Student: The target is dephospho-CoA kinase from Crocinitomicaceae: MLKIGLTGGIGSGKSIIGKVLTIMGYPVFNSDDNAKLLMTESNDVKNEIKNVFGEEAYIDNQLNRSFLANKIFKNSAYKEQLNAIVHPAVRKAFHKWSKEQDASIIFNEAAILFETGRYTDFDYTILVTAPEEVRINRVIIRDGSNVQAVKDRINNQWPDEKKADLASYIITNDDSSLVTQQIEVILAEVKRADNQRKHN

The starting binder is a nanobody: QVQLQESGGGLVQPGGSLRLSCAASGSLIAFKTMGWYRQAPGKQREQVATINRLGKTKYADSVKGRFTISRDNAKNTVYLQMNSLKPEDTAVYYCNAEQSSRRGGSEESWGQGTQVTVSS

Predicted complex (target, then binder):
């Protein structure tokens, strides 16, 4: 079983690639969705969050998002502490989910992959890219934000150039390139590379 | 097992031009970086030019403005256009490719080289 990390910055269209892979019949685990689920539904995760952030992290058994966001804004060390709770839980959930799959290739879709060094947990990685102008326009339409607010959000992430130095493969999602064809070429190459590894 | 085959070398007069080609046995999408290196007799191999899959290029100072690297993914080929050639450009030119391996690793492949001789 090959495990492929799928990532992309804000406005890249990573989620569209994940949906296309699902339609093609590949299992896709969404790490961002599972992180949210675990923070809401896992007693172990909730207890660890309460131990670090206090009982105010939850109101009526629901995650107090504004409280956590404010704590992290005031002290960035809290972001690292939250990630130290959530990331191992998501990894465990992914591992369990992967054992339930009857497939030769599975995907893990995550917003942050290279920034955390977790790309080495996967056999291969795919970075979904788009030109900055395209990404900005998509986020404006989606969120109703202004140009500068979107640029600030992009600038808080690693640039695509830095991620591209680490990624195994790149998909360009620029509205003029066929993403399905790029996926097919990448998957053919992944299968070829895996066959060579098995013979060695 | 990826094979790189150089072509386009030969004998040329100073001031002349040559275009080197490097054909890969697999898809160029597998390669993070491709490039050209050269080795003159009695000297160490040196980097001449590289291109990554985003199209970013790097050149040795000795060739800037005279050499141009490009890639054609449809033909699985990387080119080195060499203009205004000088006798000091005489060397064996090698194609190099860096590809991803599992879990964030990488591997290099080298061609067998093509001779470029600049002489009057």
């Amino acid at each position: 079983m090959l495990k492929i990390g799928l990532t992309g910055g804000i406005g890249s269209g990573k989620s569209i690639i994940g949906k296309v892979l699902t339609i093609m019949g590949y299992p896709v685990f969404n790490s961002d969705d599972n992180a949210k689920l675990l923070m809401t539904e896992s007693n172990d995760v909730k207890n660890e969050i309460k131990n670090v952030f206090g009982e105010e992290a939850y109101i009526d058994n629901q995650l107090n998002r504004s409280f956590l966001a404010n704590k992290i804004f005031k002290n960035s060390a809290y972001k690292e502490q939250l990630n130290a709770i959530v990331h191992p839980a998501v990894r465990k959930a992914f591992h369990k989910w992967s054992k339930e799959q009857d497939a030769s290739i599975i995907f893990n879709e995550a917003a942050i992959l290279f920034e955390t060094g977790r790309y080495t947990d996967f056999d291969y990685t795919i970075l979904v890219t788009a030109p900055e102008e395209v990404r900005i326009n998509r986020v404006i339409i989606r969120d109703g934000s202004n140009v500068q607010a979107v640029k600030d959000r992009i600038n808080n992430q690693w640039p695509d150039e830095k991620k591209a130095d680490l990624a195994s493969y790149i998909i360009t999602n620029d509205d003029s390139s066929l993403v399905t064809q790029q996926i097919e070429v990448i998957l053919a190459e992944v299968k070829r590379a895996d066959n060579q590894r098995k013979h060695n | 097992q990826v094979q790189l085959q150089e072509s386009g070398g030969g004998l040329v007069q100073p001031g002349g031009s040559l275009r080197l080609s490097c054909a890969a046995s697999g898809s160029l999408i597998a390669f993070k970086t491709m490039g050209w290196y050269r080795q003159a007799p009695g000297k160490q191999r040196e980097q001449v030019a590289t291109i990554n899959r985003l199209g970013k290029t790097k050149y040795a100072d000795s060739v800037k403005g005279r050499f141009t690297i490009s890639r054609d993914n449809a033909k699985n080929t990387v080119y080195l256009q060499m203009n205004s050639l000088k006798p000091e450009d005489t060397a064996v030119y090698y194609c190099n490719a860096e590809q991803s391996s599992r879990r964030g690793g990488s591997e290099e492949s080298w061609g067998q080289g093509t001779q470029v001789t600049v002489s009057s």

Tutor: Every structure and outcome here comes from computed predictions of the interface, and none is confirmed by experiment.

Student: Numbering each chain sequentially, what happens in the first trial, Ser100 to Pro in the binder's CDR3?

Tutor: It is inferior by the score, so the starting design remains the running best. Serine rests against target Ser168, whereas proline meets Leu166 and Ala167. Binder Arg103 also loses its backbone hydrogen bonds to target Phe122 and Asp123, suggesting that the rigid ring pulls the loop out of line in this design.

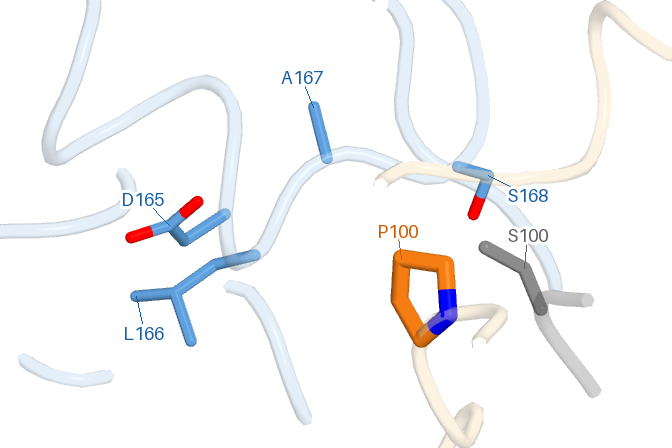
Ser100 to Pro is shown with the old side chain gray, the new one orange, and target Asp165 through Ser168 blue. Only one of the repeated predictions is pictured each time, with dashes for its possible hydrogen bonds; the text counts only contacts that most of the models share.

Student: What about Lys32 to Pro in CDR1?

Tutor: That swap is predicted to diminish binding sharply. Lysine only grazes target Asp165, Leu166 and Ala167, yet with proline the binder cannot be placed reliably at all. Proline restricts the backbone and lacks an amide hydrogen, so it may distort the binder itself.

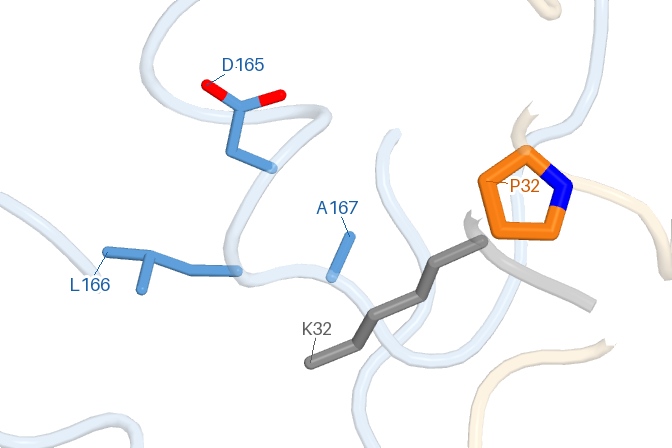
Lys32 to Pro appears beside target Asp165, Leu166 and Ala167.

Student: And Arg102 to Ile in CDR3?

Tutor: By the score, it is inferior. Isoleucine keeps the contact with target Tyr124 but gives up the salt bridge to Asp123, and binder Arg103 loses both backbone-to-backbone bonds. Removing a positive charge near target Arg197 apparently does not compensate.

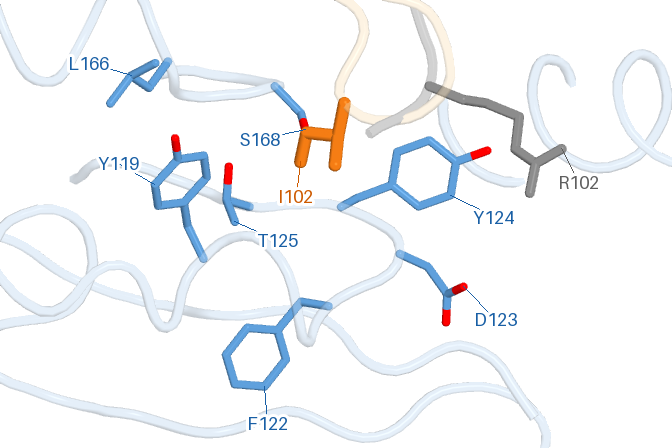
Arg102 to Ile is shown near target Asp123 and Tyr124, with the old binder laid onto the new pose.

Student: How does its neighbour fare, with Ser101 to Gly?

Tutor: Predicted binding is essentially unchanged. Serine just brushes target Asp123 and Tyr124, and glycine still brushes Asp123, so this side chain seems to contribute little. The running best keeps serine.

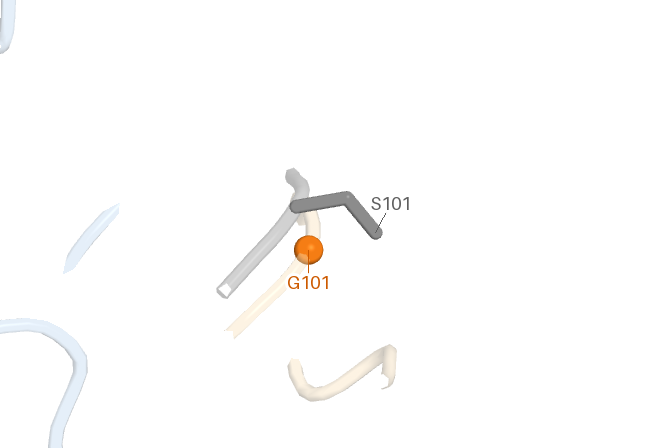
Ser101 to Gly is shown with no target residue close enough to draw.

Student: What does Ser100 to Ile do?

Tutor: It ties with the running best and is not kept. The larger side chain holds on to target Ser168 and also reaches Leu166 and Ala167, while binder Arg103 loses its backbone bond to target Phe122. The extra contact brings no net gain.

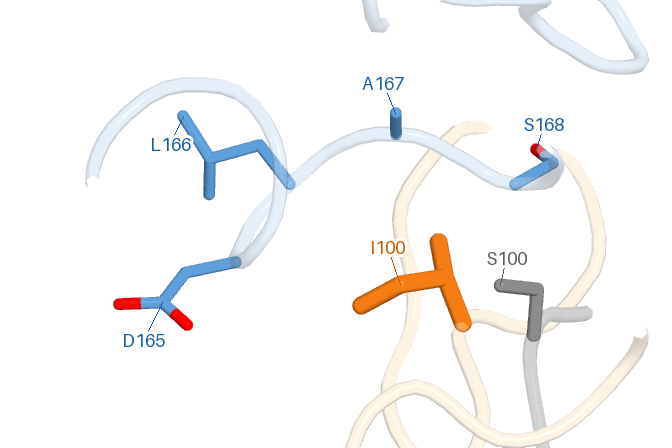
Ser100 to Ile appears with target Asp165 through Ser168.

Student: And Gly104 to Pro, further along CDR3?

Tutor: The swap is predicted to diminish binding. Glycine hardly reaches target Tyr119, and proline has no lasting contact. The larger losses are nearby: binder Arg102's salt bridge and Arg103's backbone bonds to target Phe122 and Asp123. Glycine's flexibility probably lets the loop present those residues.

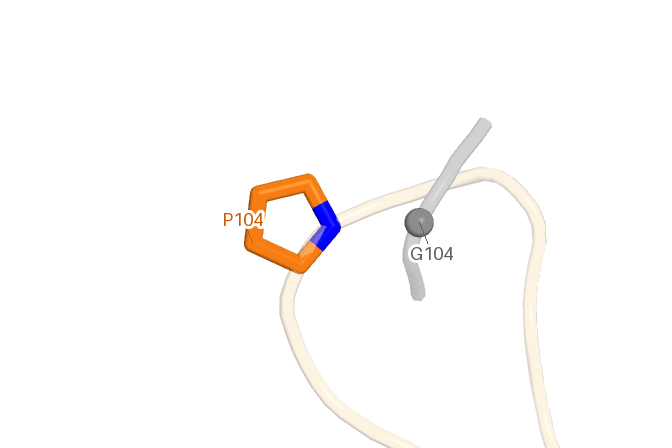
Gly104 to Pro is shown with the old binder overlaid on the new pose and no target residue in range.

Student: What comes of Ser101 to Asp?

Tutor: This design is inferior by the score. Aspartate loses serine's faint contacts, binder Arg102 leaves target Tyr124, and the backbone bond to target Phe122 goes. Since glycine is tolerated here, the trouble may be the added negative charge near target Asp123.

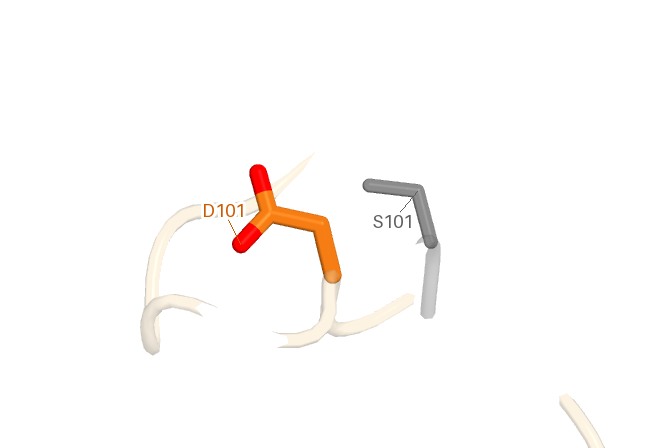
Ser101 to Asp appears with no target residue near enough to draw.

Student: How about Ser100 to Leu?

Tutor: Leucine is predicted to diminish binding. Like isoleucine, it meets target Leu166 and Ala167 and costs the bond to Phe122, but it also lets go of target Ser168. Proline does so too, which suggests that the Ser168 contact matters more than hydrophobic bulk.

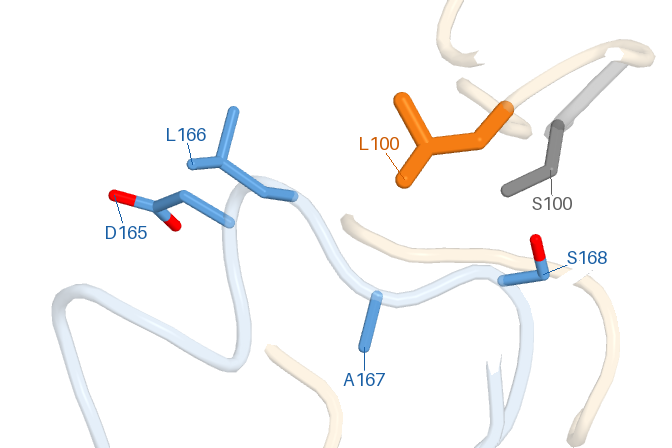
Ser100 to Leu is drawn with target Asp165 through Ser168.

Student: What does the trial of Arg103 to Lys in CDR3 show?

Tutor: The score is about level, and arginine stays. The side chain's hydrogen bond moves from the backbone of target Thr120 to that of Asp121. The backbone-to-backbone bonds with target Phe122 and Asp123 survive, so either long, positive residue appears to serve.

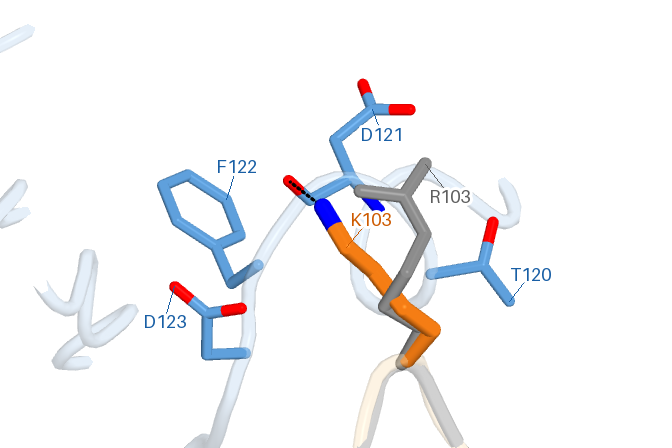
Arg103 to Lys is shown beside target Thr120 through Asp123.

Student: And Arg53 to Asn in CDR2?

Tutor: It is superior by the score and becomes the running best. Asparagine still lies against target Ile170 but gives up arginine's hydrogen bonds to the backbone of Ala167 and Ser168. The bond to target Phe122 also goes. In exchange, binder Ser27 meets target Val185, binder Ile29 meets target Gln182, and binder Gln99 hydrogen-bonds to target Glu189. The shorter side chain may let the binder settle against the helix carrying those three target residues.

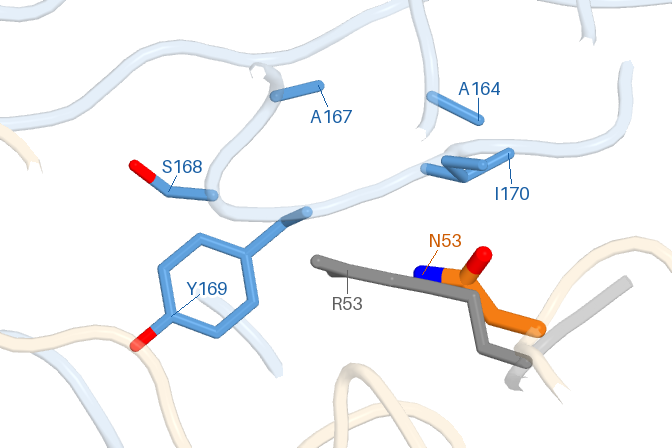
Arg53 to Asn appears with target Ala164 and Ala167 through Ile170.

Student: With Asn53 in place, what does Ser101 to Ile do?

Tutor: It makes no real difference to the score and is not carried forward. Isoleucine skims target Asp123 and Tyr124 just as serine does, so there seems to be little for a hydrophobic group to bury against.

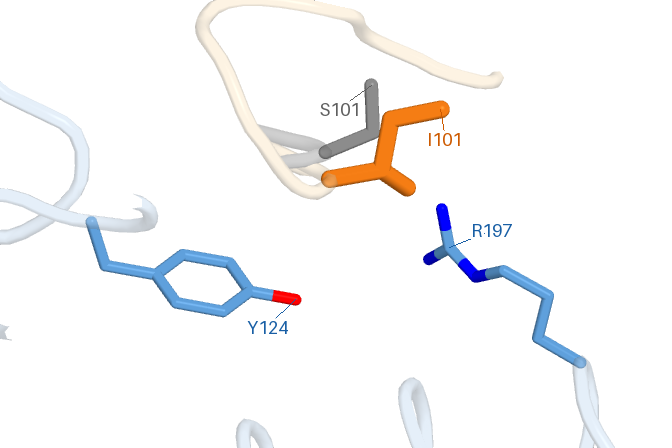
Ser101 to Ile is drawn with target Tyr124 and Arg197.

Student: What about Ser27 to Ala in CDR1?

Tutor: That is far inferior by the score. Serine's contact with target Val185 vanishes, and the loop rearranges: binder Leu28 meets target Arg192, while binder Ile29 trades target Gln182 for Tyr169 and Glu189. Binder Ala30 and Asn53 lose target Glu189 and Ile170, respectively. The hydroxyl may help shape CDR1, though the contacts do not show how.

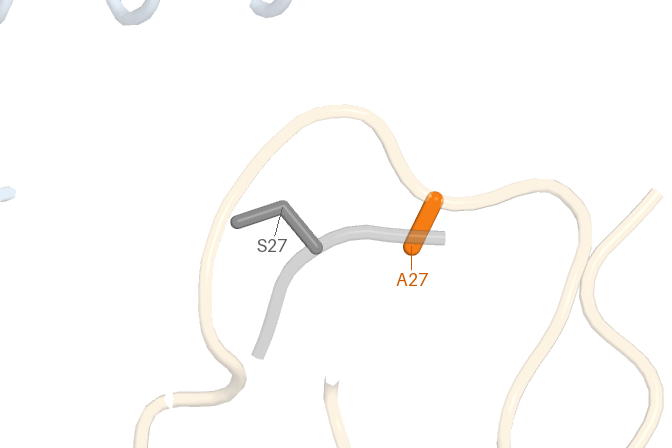
Ser27 to Ala is shown with the old binder laid onto the new pose and no target residue in range.

Student: And Lys32 to Asn?

Tutor: This swap is predicted to diminish binding. In the running best, lysine lies along target Asp165 and hydrogen-bonds to its backbone. Asparagine bonds to the backbone of target Ala167 instead and loses that packing, plausibly because it is too short.

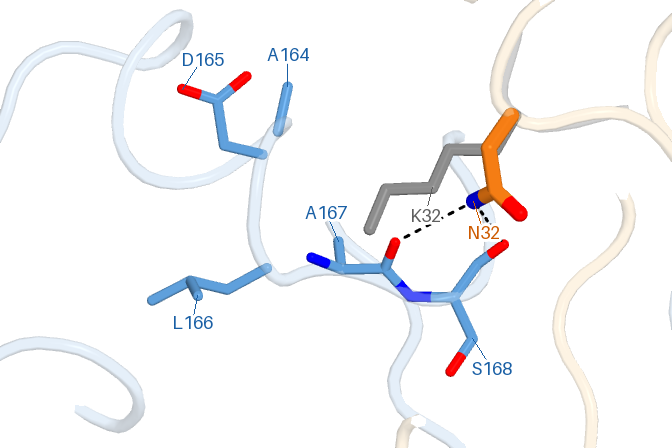
Lys32 to Asn appears beside target Ala164 through Ser168.

Student: What happens with Ser100 to Pro on the present running best?

Tutor: Here it is predicted to boost binding, and it is kept. Proline gives up serine's hydrogen bond to the backbone of target Ser168, but stays against that residue and adds Tyr169. In the starting design, the same swap loses Ser168 and the backbone bond to target Asp123, and now it loses neither. Asn53 is the only sequence difference, and it probably shifts the binder so that the ring fits.

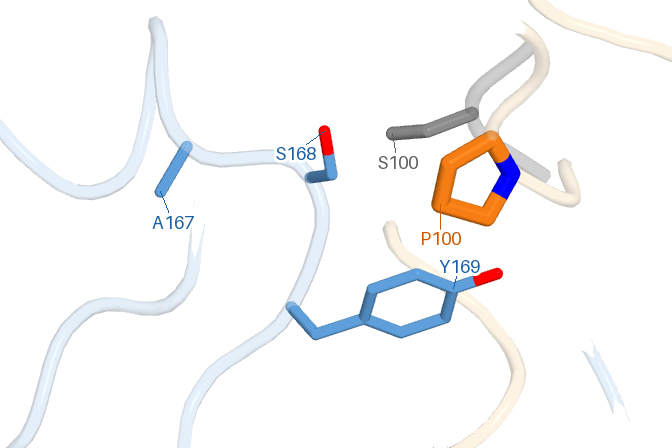
Ser100 to Pro is shown with target Ala167, Ser168 and Tyr169.

Student: How does Ala30 to Leu in CDR1 fare?

Tutor: Leucine is superior by the score and joins the running best. Alanine touches only target Glu189, while leucine also reaches Tyr169 and Val185. Covering these aromatic and aliphatic side chains likely explains the gain. Binder Ser27 loses its contact with target Val185, hinting that this contact alone is not why serine matters there.

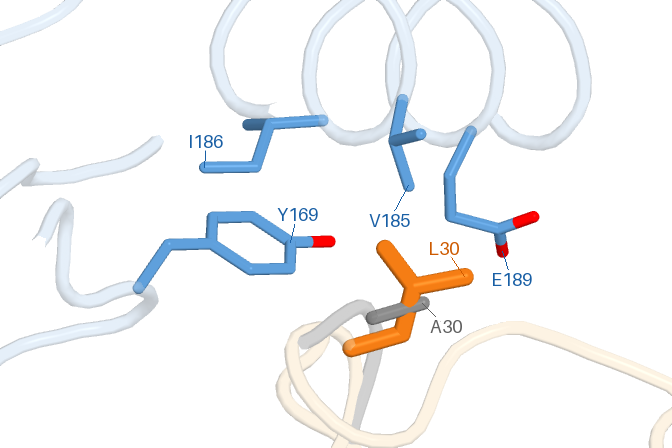
Ala30 to Leu is drawn with target Tyr169, Val185, Ile186 and Glu189.

Student: What about Asn53 to Val?

Tutor: Predicted binding holds steady, and asparagine stays. Both residues rest on target Ile170, which fits the idea that compact size matters more here than polarity.

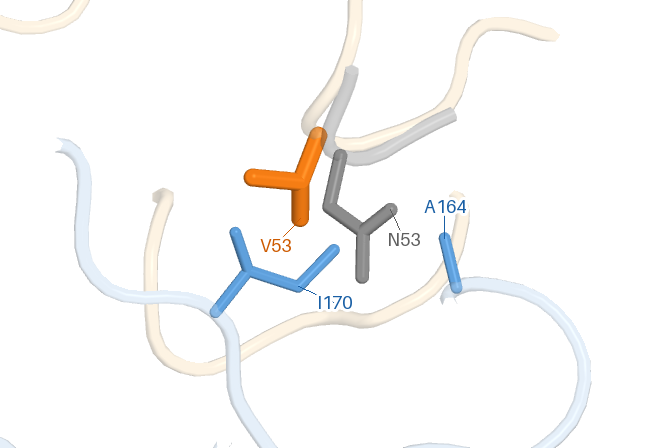
Asn53 to Val appears beside target Ala164 and Ile170.

Student: And Arg102 to Lys?

Tutor: The two are about equal by the score, so arginine remains. Lysine preserves the salt bridge to target Asp123 and the packing against Leu2 and Tyr124, and it still sits near the like charge of target Arg197. Set beside the isoleucine trial, this suggests that a long, positive side chain is what counts.

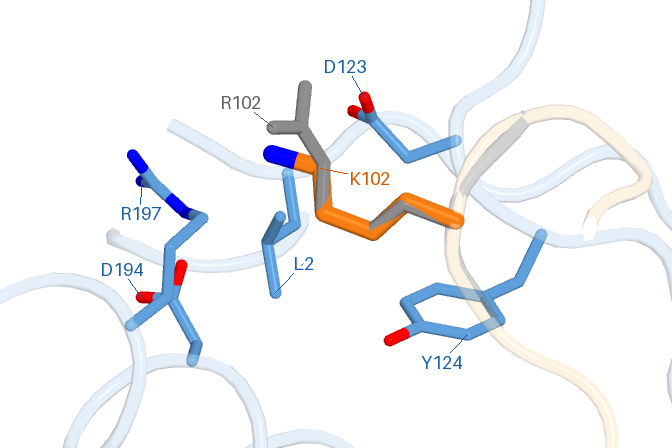
Arg102 to Lys is shown with target Leu2, Asp123, Tyr124, Asp194 and Arg197.

Student: Which design is best overall?

Tutor: The one combining Arg53 to Asn, Ser100 to Pro and Ala30 to Leu, which has a confidently predicted interface and is far superior to the start by the score: QVQLQESGGGLVQPGGSLRLSCAASGSLILFKTMGWYRQAPGKQREQVATINNLGKTKYADSVKGRFTISRDNAKNTVYLQMNSLKPEDTAVYYCNAEQPSRRGGSEESWGQGTQVTVSS

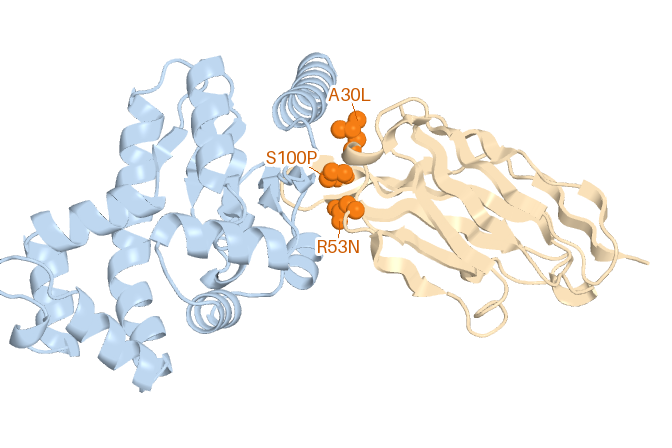
The whole final complex shows the target in pale blue, the binder in pale orange, and the changed side chains as orange spheres.

Student: So what does this target want from a binder?

Tutor: The predictions favor hydrophobic side chains at binder positions 29 and 30, covering the target helix around Val185 and nearby Tyr169. In CDR2, they favor a compact residue at 53, which shares target Ile170 with binder Leu54. With Asn53 present, proline suits position 100, against target Ser168 and Tyr169.

Among polar contacts, they favor arginine or lysine at binder 102 for the salt bridge to target Asp123, and at 103 for bonding to the target's backbone. Binder Lys32 reaches the backbone of target Asp165 and Ala167. Binder Lys56 pairs with target Glu161, and binder Gln99 with target Glu189, though no trial tests either.

In the binder, the predictions argue against proline at 32 or 104, asparagine at 32, leucine at 100, aspartate at the otherwise tolerant 101, isoleucine at 102, and removing the hydroxyl of Ser27. Even residues that scarcely meet the target can matter, probably by holding the loops in shape.